Researcher: The target is the flagellar motor switch protein FliN from Rhodospirillaceae, possibly a single domain of it.
Target sequence: MASEPSTKDRKQAVYNVPVEIAVVLGKANLRVNQLLKLGRGAVVELERKTSEPVEIFANDILVARGEVVITEGDKIGVTLTELVKSYNQFR
Starting binder, a minibinder: SNARYRLAAPSDEELERAKDAVREAVAEFLGVDADESDESDLGHVTLTYDLLTPAWYAILRPLNPEKAAATGRPSVRVRLEGLEPREVDDN

Here is the predicted structure of the unmutated complex.
Amino acid sequence: MASEPSTKDRKQAVYNVPVEIAVVLGKANLRVNQLLKLGRGAVVELERKTSEPVEIFANDILVARGEVVITEGDKIGVTLTELVKSYNQFR
Amino acid sequence: SNARYRLAAPSDEELERAKDAVREAVAEFLGVDADESDESDLGHVTLTYDLLTPAWYAILRPLNPEKAAATGRPSVRVRLEGLEPREVDDN
């Protein structure tokens, strides 16, 4: 019996804004023209010092900082080290 | 030390699709055609890699703070499908 990928589930957020969590590895700043001229194999240097915590965003709002850990089975986890205060969205 | 990663595309088609997503966002967010506009009308791009939803993301910000205020949003986030990081050799 073939498994069915559900396009409905993959598209449910097109017109709604779900809460999306991101654990940001690093950042690189470019101009739009530079991005559009990149070819295959282009080098983009993400800037993050090893001493800096990773940042956790909810819908592009910084909500926490933490450290990346490798857990059992080579899974990636994050140990939160700081929660970022917000004045009324998380109370 | 800083981490360096190459933006890797498996094919030219996937790279162009990702760039088209950025062009669409420039048109919708900045109201300009990225291929025909002065660089001063285009914004900056912050490229980032998310560890939880593994993908490159382009975050568009206008160069002019008054344009940012006029759009009612400081930035827009574009997922760059099909692109992967590849760690860069330091040599």
């Amino acid at each position: 019996m073939a498994s069915e990928p559900s396009t409905k589930d993959r598209k449910q957020a097109v017109y709604n804004v779900p809460v999306e969590i991101a654990v940001v590895l690093g950042k690189a700043n470019l101009r739009v023209n530079q991005l559009l001229k990149l070819g295959r194999g282009a080098v983009v240097e993400l800037e993050r010092k090893t001493s800096e915590p990773v940042e956790i965003f909810a819908n592009d709002i910084l909500v926490a900082r933490g450290e990346v850990v490798i857990t059992e089975g080579d899974k990636i986890g994050v140990t939160l080290t700081e929660l970022v205060k917000s004045y009324n969205q998380f109370r | 030390s800083n981490a360096r990663y190459r933006l890797a595309a498996p094919s030219d088609e996937e790279l162009e699709r990702a760039k088209d997503a950025v062009r669409e966002a420039v048109a919708e967010f900045l109201g300009v055609d990225a291929d025909e506009s002065d660089e001063s009308d285009l914004g900056h791009v912050t490229l980032t890699y998310d560890l939880l939803t593994p993908a490159w993301y382009a975050i568009l910000r206008p160069l002019n703070p008054e344009k940012a205020a006029a759009t009612g949003r400081p930035s827009v986030r574009v997922r760059l499908e099909g692109l992967e990081p590849r760690e860069v050799d330091d040599n």
Every structure and every effect on binding discussed here is a model's prediction, plausible but not confirmed by measurement.

Researcher: The first round tests Tyr5→Leu/Val45→Ala on the starting binder, trimming a side chain on each of two strands. What happens?

Modeller: Predicted binding is essentially unchanged, so the starting binder remains the best design so far. On strand 1, Tyr5 lies against the target's Leu25 and Leu46 and pairs through its backbone with Val44; Leu5 keeps only Leu25. On strand 2, Ala45 keeps the backbone pairing with the target's Leu30 but gives up side-chain contact with Val32 and Leu35. The contacts alone would suggest a loss, so they don't explain the tie.

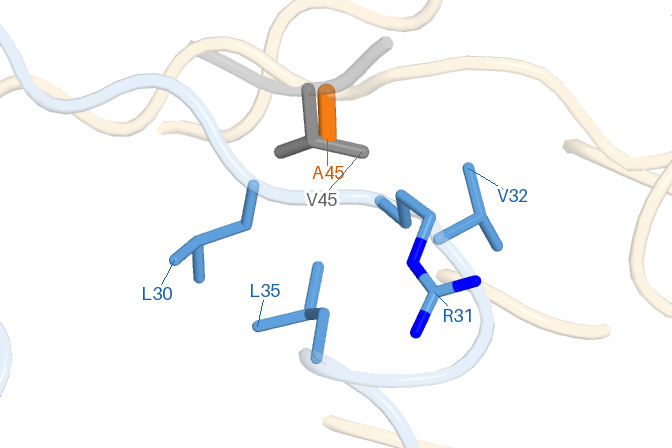
Val45→Ala in the binder beside the target's Leu30, Arg31, Val32 and Leu35, with the old side chain gray, the new one orange and the target's residues blue. These views use one predicted model apiece and draw its polar contacts as dashes; a bond that most other predictions lack is treated as absent in the text.

Researcher: The next round repeats that pair and adds a neighbour on strand 2: Tyr5→Leu/His44→Tyr/Val45→Ala. Does the extra aromatic ring matter?

Modeller: Not noticeably: the score puts it level with the best design so far, which stays as it is. His44 only grazes the target's Leu30 and Arg31, whereas Tyr44 settles against Arg31. Leu5 and Ala45 show the same reduced contacts as before. The new contact at Arg31 may offset some of that loss, but the round can't separate the effects.

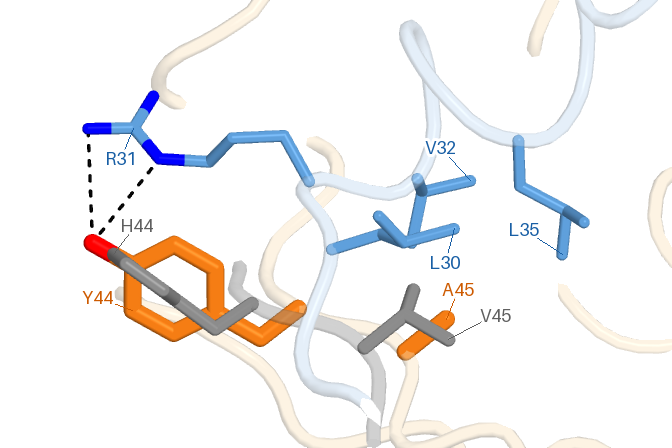
Val45→Ala and His44→Tyr in the binder, near the target's Leu30, Arg31, Val32 and Leu35.

Researcher: Now His44→Tyr comes without the other two, alongside Pro54→Arg on strand 3. What is the result?

Modeller: The modelled interaction is neither stronger nor weaker, and nothing is carried forward. Tyr44 again rests on the target's Arg31. Arg54, like Pro54, has no steady partner on the target. The unchanged Val45 moves its contact from the target's Val32 to Leu30, so one apolar neighbour replaces another, which fits a neutral result.

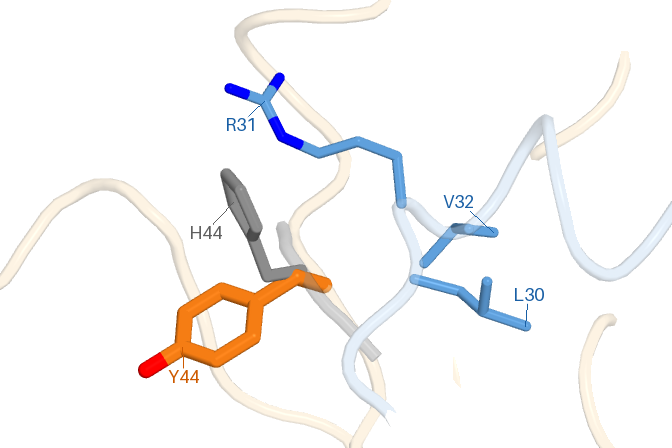
His44→Tyr in the binder, with the target's Leu30, Arg31 and Val32.

Researcher: The following round is Ala9→Arg/Pro10→Arg/Leu60→Phe: two positive charges in the loop after strand 1 and a larger ring on strand 3. How does it fare?

Modeller: Expected affinity stays about the same, so the best design so far is still the starting binder. Ala9 and Pro10 each make a backbone hydrogen bond to the target's Arg40, and both are lost. Arginines facing an arginine are a poor match in charge, which may be why. Phe60, however, rests firmly on the target's Val32, where Leu60 only brushes it.

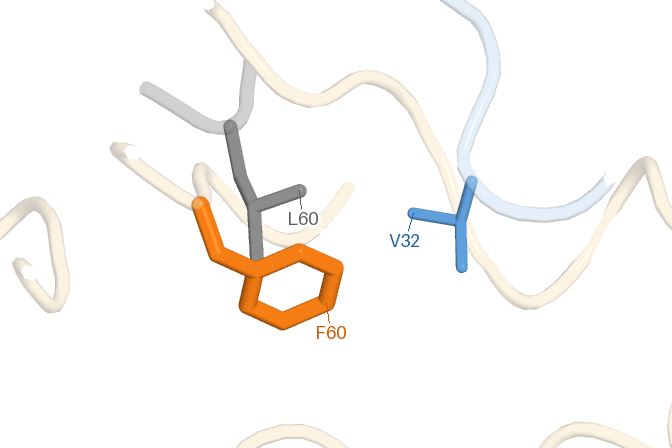
Leu60→Phe in the binder, next to the target's Val32.

Researcher: This round shrinks two side chains in the loop after strand 2 and removes a charge on strand 5: Leu51→Ala/Leu52→Ala/Glu84→Thr. Better or worse?

Modeller: It is superior by the score, and all three replacements are carried forward. Ala51 keeps both its backbone pairing and its side-chain contact with the target's Val23. Ala52 still meets Val23 but lets go of Ile21. Position 84 has no steady target contact before or after. Nothing in these contacts explains the gain, and no single replacement can claim it.

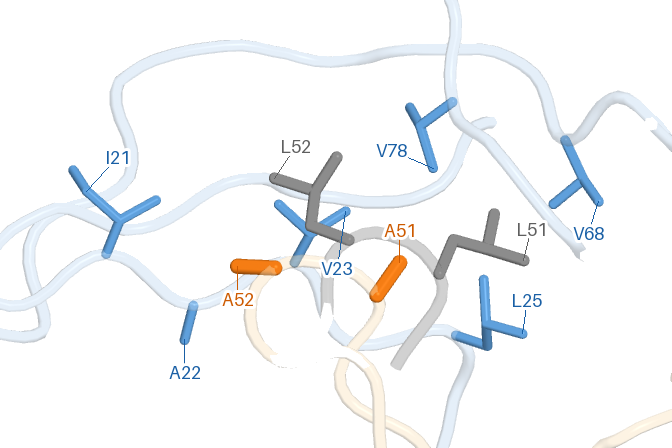
Leu51→Ala and Leu52→Ala in the binder, with the target's Ile21, Ala22, Val23, Leu25, Val68 and Val78.

Researcher: On that new best, the next round is Leu7→Phe/Glu39→Asp/Arg86→Leu. Do a strand 1 ring, a shorter acid and a lost charge help?

Modeller: Together they are predicted to diminish binding, so they are dropped. Yet the contacts look richer: Phe7 reaches the target's Leu38 and Val44, Asp39 keeps its salt bridge with Arg31 and adds Asn33, and Leu86 meets Leu25. The visible cost is that the binder's Ala52 comes away from the target's Val23. That seems too little to explain the drop.

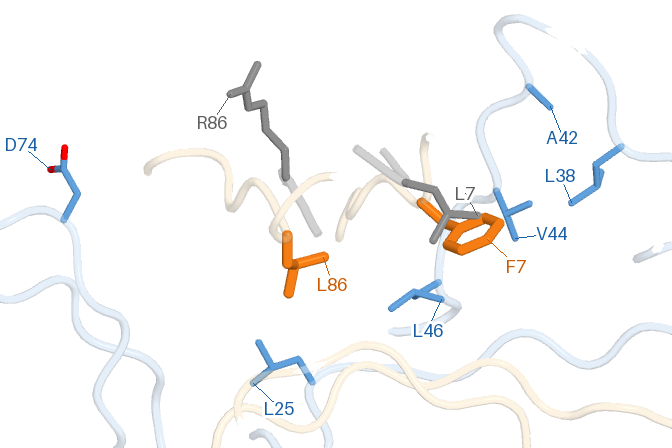
Leu7→Phe and Arg86→Leu in the binder, with the target's Leu25, Leu38, Ala42, Val44, Leu46 and Asp74.

Researcher: Position 7 comes up again, this time as a branched side chain, with a familiar partner: Leu7→Ile/Val45→Ala. What does the model say?

Modeller: The modelled interaction gets stronger, and both replacements join the best design so far. Leu7 only skims the target's Ala42 and Val44, while Ile7 pairs through its backbone with Ala42 and rests on Val44. Ala45 keeps Val32 and the pairing with Leu30, though it touches less than Val45. The firmer hold at position 7 may contribute, but the two replacements aren't separated.

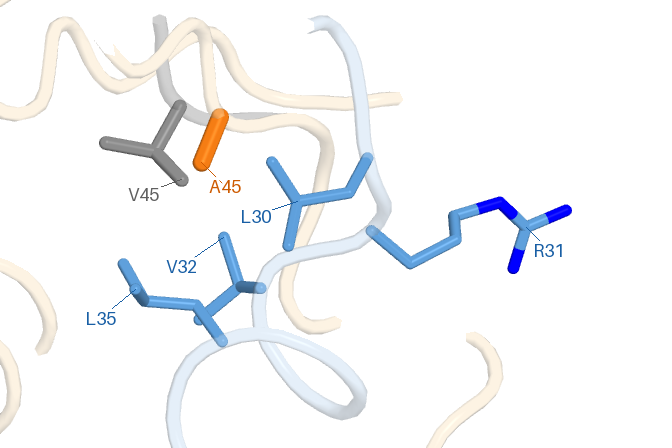
Val45→Ala in the binder, again with the target's Leu30, Arg31, Val32 and Leu35.

Researcher: Strand 2 is next, with Ala45→Arg/Leu47→Phe/Leu63→Val. Can it take a long charged side chain and a ring?

Modeller: This one is far inferior by the score, and the model can't settle on a reliable way for the binder to sit. The best design so far is kept. In it, Ala45 lies on the target's Val32, and Leu47 lies against Leu35 and Val44. A charged arginine suits such an apolar patch badly, which is one likely reason.

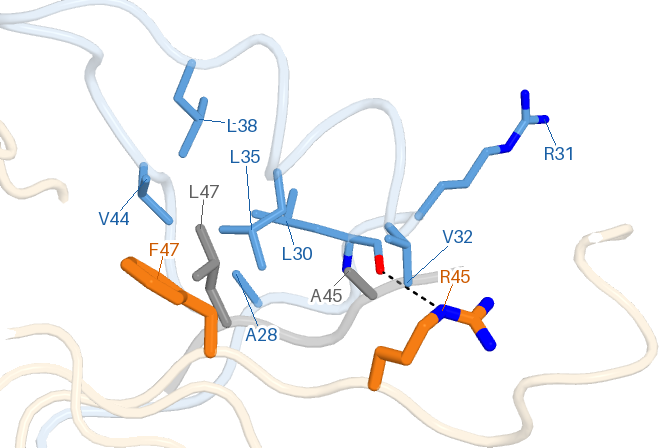
Leu47→Phe and Ala45→Arg in the binder, with the target's Ala28, Leu30, Arg31, Val32, Leu35, Leu38 and Val44.

Researcher: Now the binder's edges change: Glu39→Asp/Leu42→Thr/Glu87→Trp. Does a large ring near the C-terminus pay off?

Modeller: The score hardly moves, and the best design so far stands. Trp87 spreads over the target's Thr50, Val68, Ile70 and Asp74, where Glu87 meets only Ile70. Asp39 still bonds to Asn33, and Thr42 keeps Val32 but loses Asn33. Meanwhile the binder's Ser1, Asn2 and Arg6 lose hydrogen bonds to the target, which may cancel what the tryptophan gains.

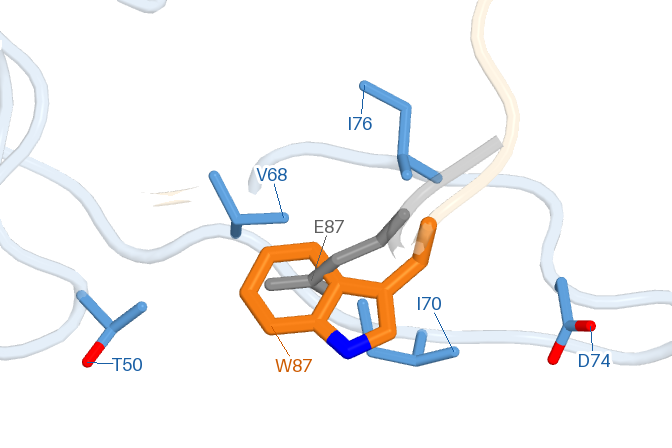
Glu87→Trp in the binder, with the target's Thr50, Val68, Ile70, Asp74 and Ile76.

Researcher: Arg4→Leu/Ala9→Trp puts apolar bulk at both ends of strand 1. What is predicted?

Modeller: Affinity is expected to fall sharply, so neither replacement is kept. Arg4 sits by the target's Glu45; Leu4 still touches it, and Glu47 too, but brings no positive charge to either acid. That mismatch may be part of the problem. Trp9 swaps a backbone hydrogen bond to Arg40 for contact with Leu38, and the whole binder shifts on the target.

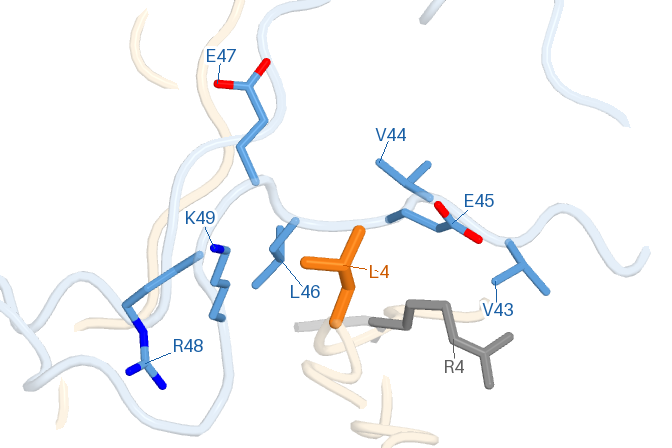
Arg4→Leu in the binder, with the target's Val43, Val44, Glu45, Leu46, Glu47, Arg48 and Lys49.

Researcher: Next is Ile7→Phe/Val22→Met/Gly43→Leu, which enlarges side chains on strand 1, on helix 1 and in the loop before strand 2. Is there room?

Modeller: Apparently not: predicted binding drops by a large margin, and the best design so far is unchanged. Phe7 keeps its backbone pairing and its contact with the target's Val44. Met22, though, loses Leu35 and merely grazes Leu36, while Leu43 pairs with Leu30 instead of Val32. The binder moves as a whole, perhaps because the added bulk crowds the interface.

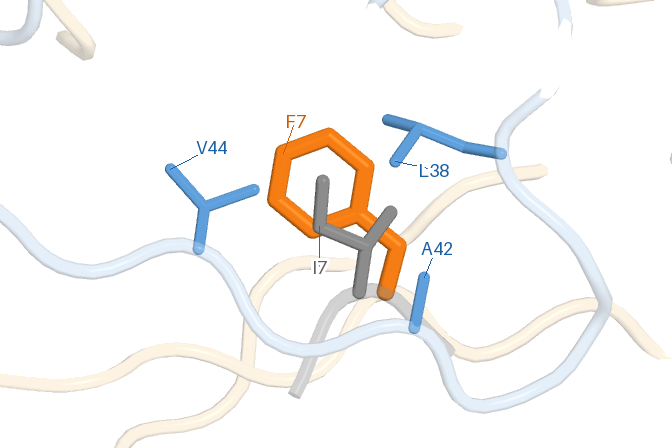
Ile7→Phe in the binder, with the target's Leu38, Ala42 and Val44.

Researcher: Tyr5→Leu returns on the improved background, in Tyr5→Leu/Leu63→Phe/Arg86→Lys. Is it still neutral?

Modeller: Not in this company: the round is expected to reduce affinity and is set aside. Here Tyr5 has a hydrogen bond to the target's Arg48, which leucine, lacking a hydroxyl, can't replace. Leu5 also loses contact with Leu25. Lys86 stays near Asp74 but without the salt bridge that Arg86 makes. Weaker polar contacts are a reasonable explanation, shared between the two sites.

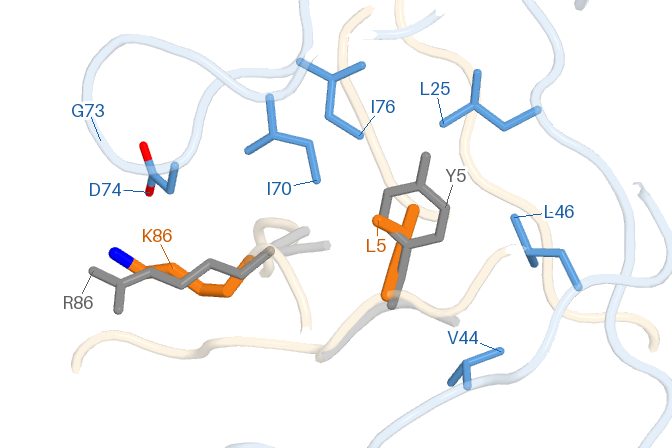
Tyr5→Leu and Arg86→Lys in the binder, with the target's Leu25, Val44, Leu46, Ile70, Gly73, Asp74 and Ile76.

Researcher: What about Ala9→Met/Leu42→Phe, two larger apolar side chains in loops?

Modeller: The modelled interaction becomes much weaker, with no dependable placement of the binder, so the best design so far holds. There, Ala9 bonds through its backbone to the target's Arg40, and Leu42 nestles against Val32 and Asn33. Phenylalanine is bulkier than leucine and may not fit that spot, but the round doesn't isolate it.

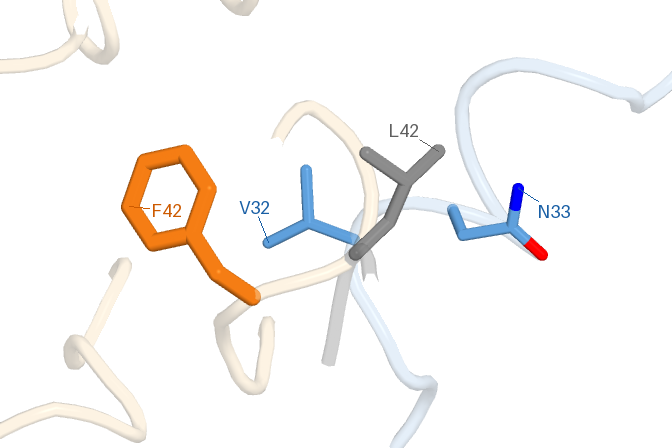
Leu42→Phe in the binder, beside the target's Val32 and Asn33.

Researcher: The next round is Ile7→Leu/Asp50→Phe/Trp56→Phe. How much do these three matter?

Modeller: Enough that the combination is predicted to diminish binding, and it goes no further. Leu7 keeps the backbone pairing and the contact with the target's Val44. Phe50 still touches Ala22, but it can't form the hydrogen bond that Asp50's side chain makes to the backbone of Val23. Phe56 loses Trp56's contact with Val44. Those two losses offer a plausible reason.

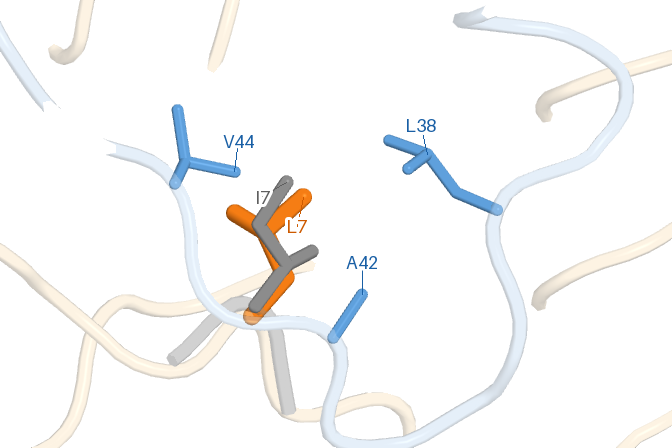
Ile7→Leu in the binder, with the target's Leu38, Ala42 and Val44.

Researcher: This round exchanges two prolines and revisits position 54: Pro10→Lys/Pro54→Arg/Pro85→Ile. Gain or loss?

Modeller: It is expected to enhance affinity, and all three enter the best design so far. Lys10 keeps the backbone hydrogen bond to the target's Arg40, and Ile85 stays on Ile76. Arg54 lies close to Lys75, a like charge that should be mildly unfavourable. Some contacts elsewhere disappear too, so the listed contacts don't explain the improvement.

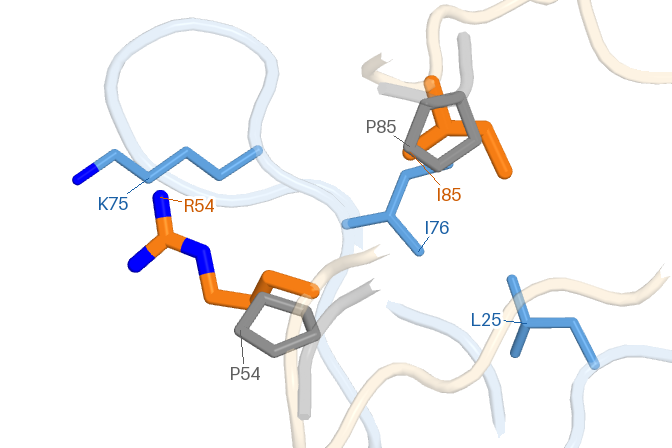
Pro85→Ile and Pro54→Arg in the binder, with the target's Leu25, Lys75 and Ile76.

Researcher: Ala51→Leu/Ala52→Gly/Ile85→Val changes the loop after strand 2 once more. Does a leucine at 51 now earn its place?

Modeller: As a set, these are inferior by the score, and the alanines and Ile85 stay. Leu51 actually gains the target's Leu25 and Ile76 while keeping Val23. Gly52, with no side chain, only skims Ile21 and Val23, where Ala52 rests on both and on Ala22. That loss may outweigh the gain. Val85 still meets Ile76.

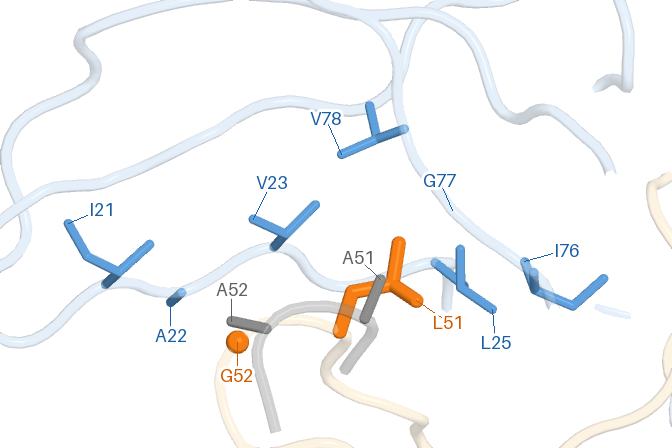
Ala51→Leu and Ala52→Gly in the binder, with the target's Ile21, Ala22, Val23, Leu25, Ile76, Gly77 and Val78.

Researcher: Now three conservative changes: Arg4→Lys/Ala45→Val/Leu47→Met. Are they interchangeable?

Modeller: Not as a group: the modelled interaction gets weaker, and the best design so far is retained. Lys4 stays by the target's Glu45 but leaves Val43. Val45 gains Leu30 and Leu35, and Met47 trades Val44 for Leu30. With gains and losses this mixed, the contacts give no clear reason.

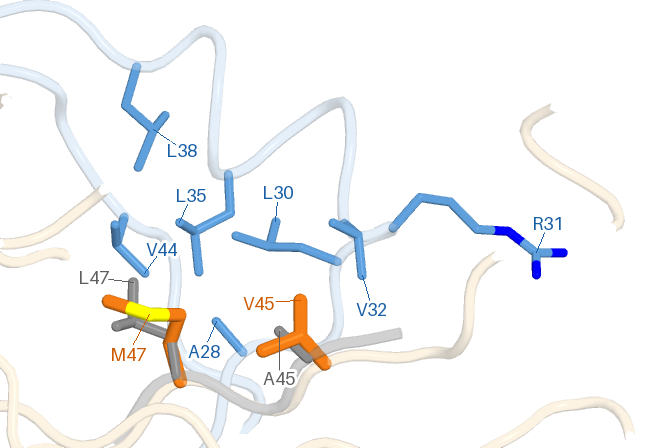
Leu47→Met and Ala45→Val in the binder, with the target's Ala28, Leu30, Arg31, Val32, Leu35, Leu38 and Val44.

Researcher: And Ile7→Val/Tyr49→Glu/Val88→Thr?

Modeller: Predicted binding falls steeply, again without a trustworthy placement, and none of it is adopted. In the best design so far, Tyr49 pairs with the target's Leu25 and covers it with its ring. A negatively charged glutamate is a poor partner for leucine, which probably contributes. Ile7 and Val88 also touch the target, at Val44 and Val43, so the blame can't be assigned.

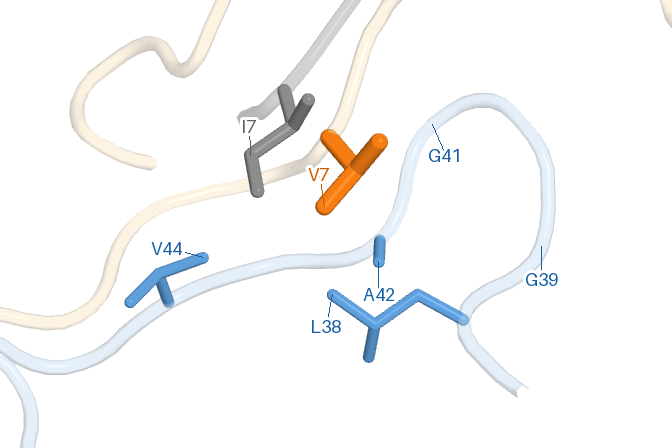
Ile7→Val in the binder, laid onto the earlier design's placement, with the target's Leu38, Gly39, Gly41, Ala42 and Val44.

Researcher: Which design ends up best?

Modeller: The one from the round with Pro10→Lys/Pro54→Arg/Pro85→Ile, which also carries Leu7→Ile, Val45→Ala, Leu51→Ala, Leu52→Ala and Glu84→Thr. It is predicted to bind far better than the starting binder.
Final binder: SNARYRIAAKSDEELERAKDAVREAVAEFLGVDADESDESDLGHATLTYDAATRAWYAILRPLNPEKAAATGRPSVRVRLEGLTIREVDDN

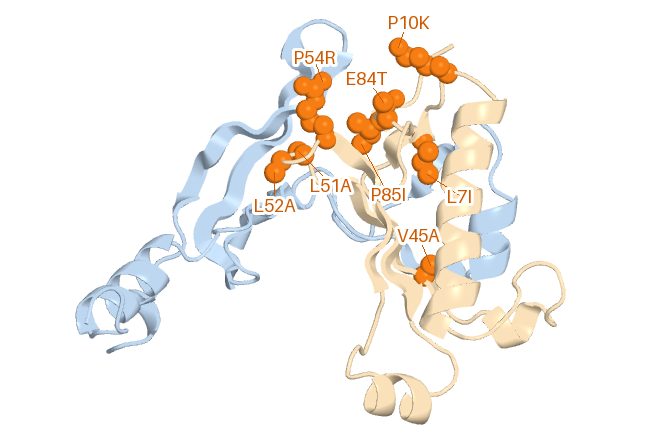
The whole final complex, with the target pale blue, the binder pale orange and the side chains that differ from the start shown as orange spheres.

Researcher: So what does this target want from a binder?

Modeller: The predictions favor two binder strands that pair with the target's exposed strand edges, plus a helix. On strand 1, position 7 does best as isoleucine against Val44: rounds placing phenylalanine, leucine or valine there all lose, though never alone. Arg4 suits Glu45, and Tyr5 is worth keeping, although leucine there is neutral in some rounds.

On strand 2, position 45 favors a small apolar side chain near Val32; arginine appears in a steep loss. Leu47 and Tyr49 cover apolar residues, and Asp50 holds the backbone of Val23. Alanines at 51 and 52 suit the patch of Ile21, Ala22 and Val23.

Helix 1 needs Asp12 for its salt bridge with Arg40, Lys19 for the backbone of Leu36 and Leu38, and a compact Val22 against Leu35 and Leu36. Only Val22 is tested here, in a mixed round.

What to avoid is charge facing apolar residues on strand 2, and extra bulk at 22, 42 and 43. Large apolar side chains at 9 also look risky, though arginine there is tolerated in a neutral round. Arg54 near Lys75 deserves a test of its own. Since nearly every round mixes replacements, these are leanings, not rules.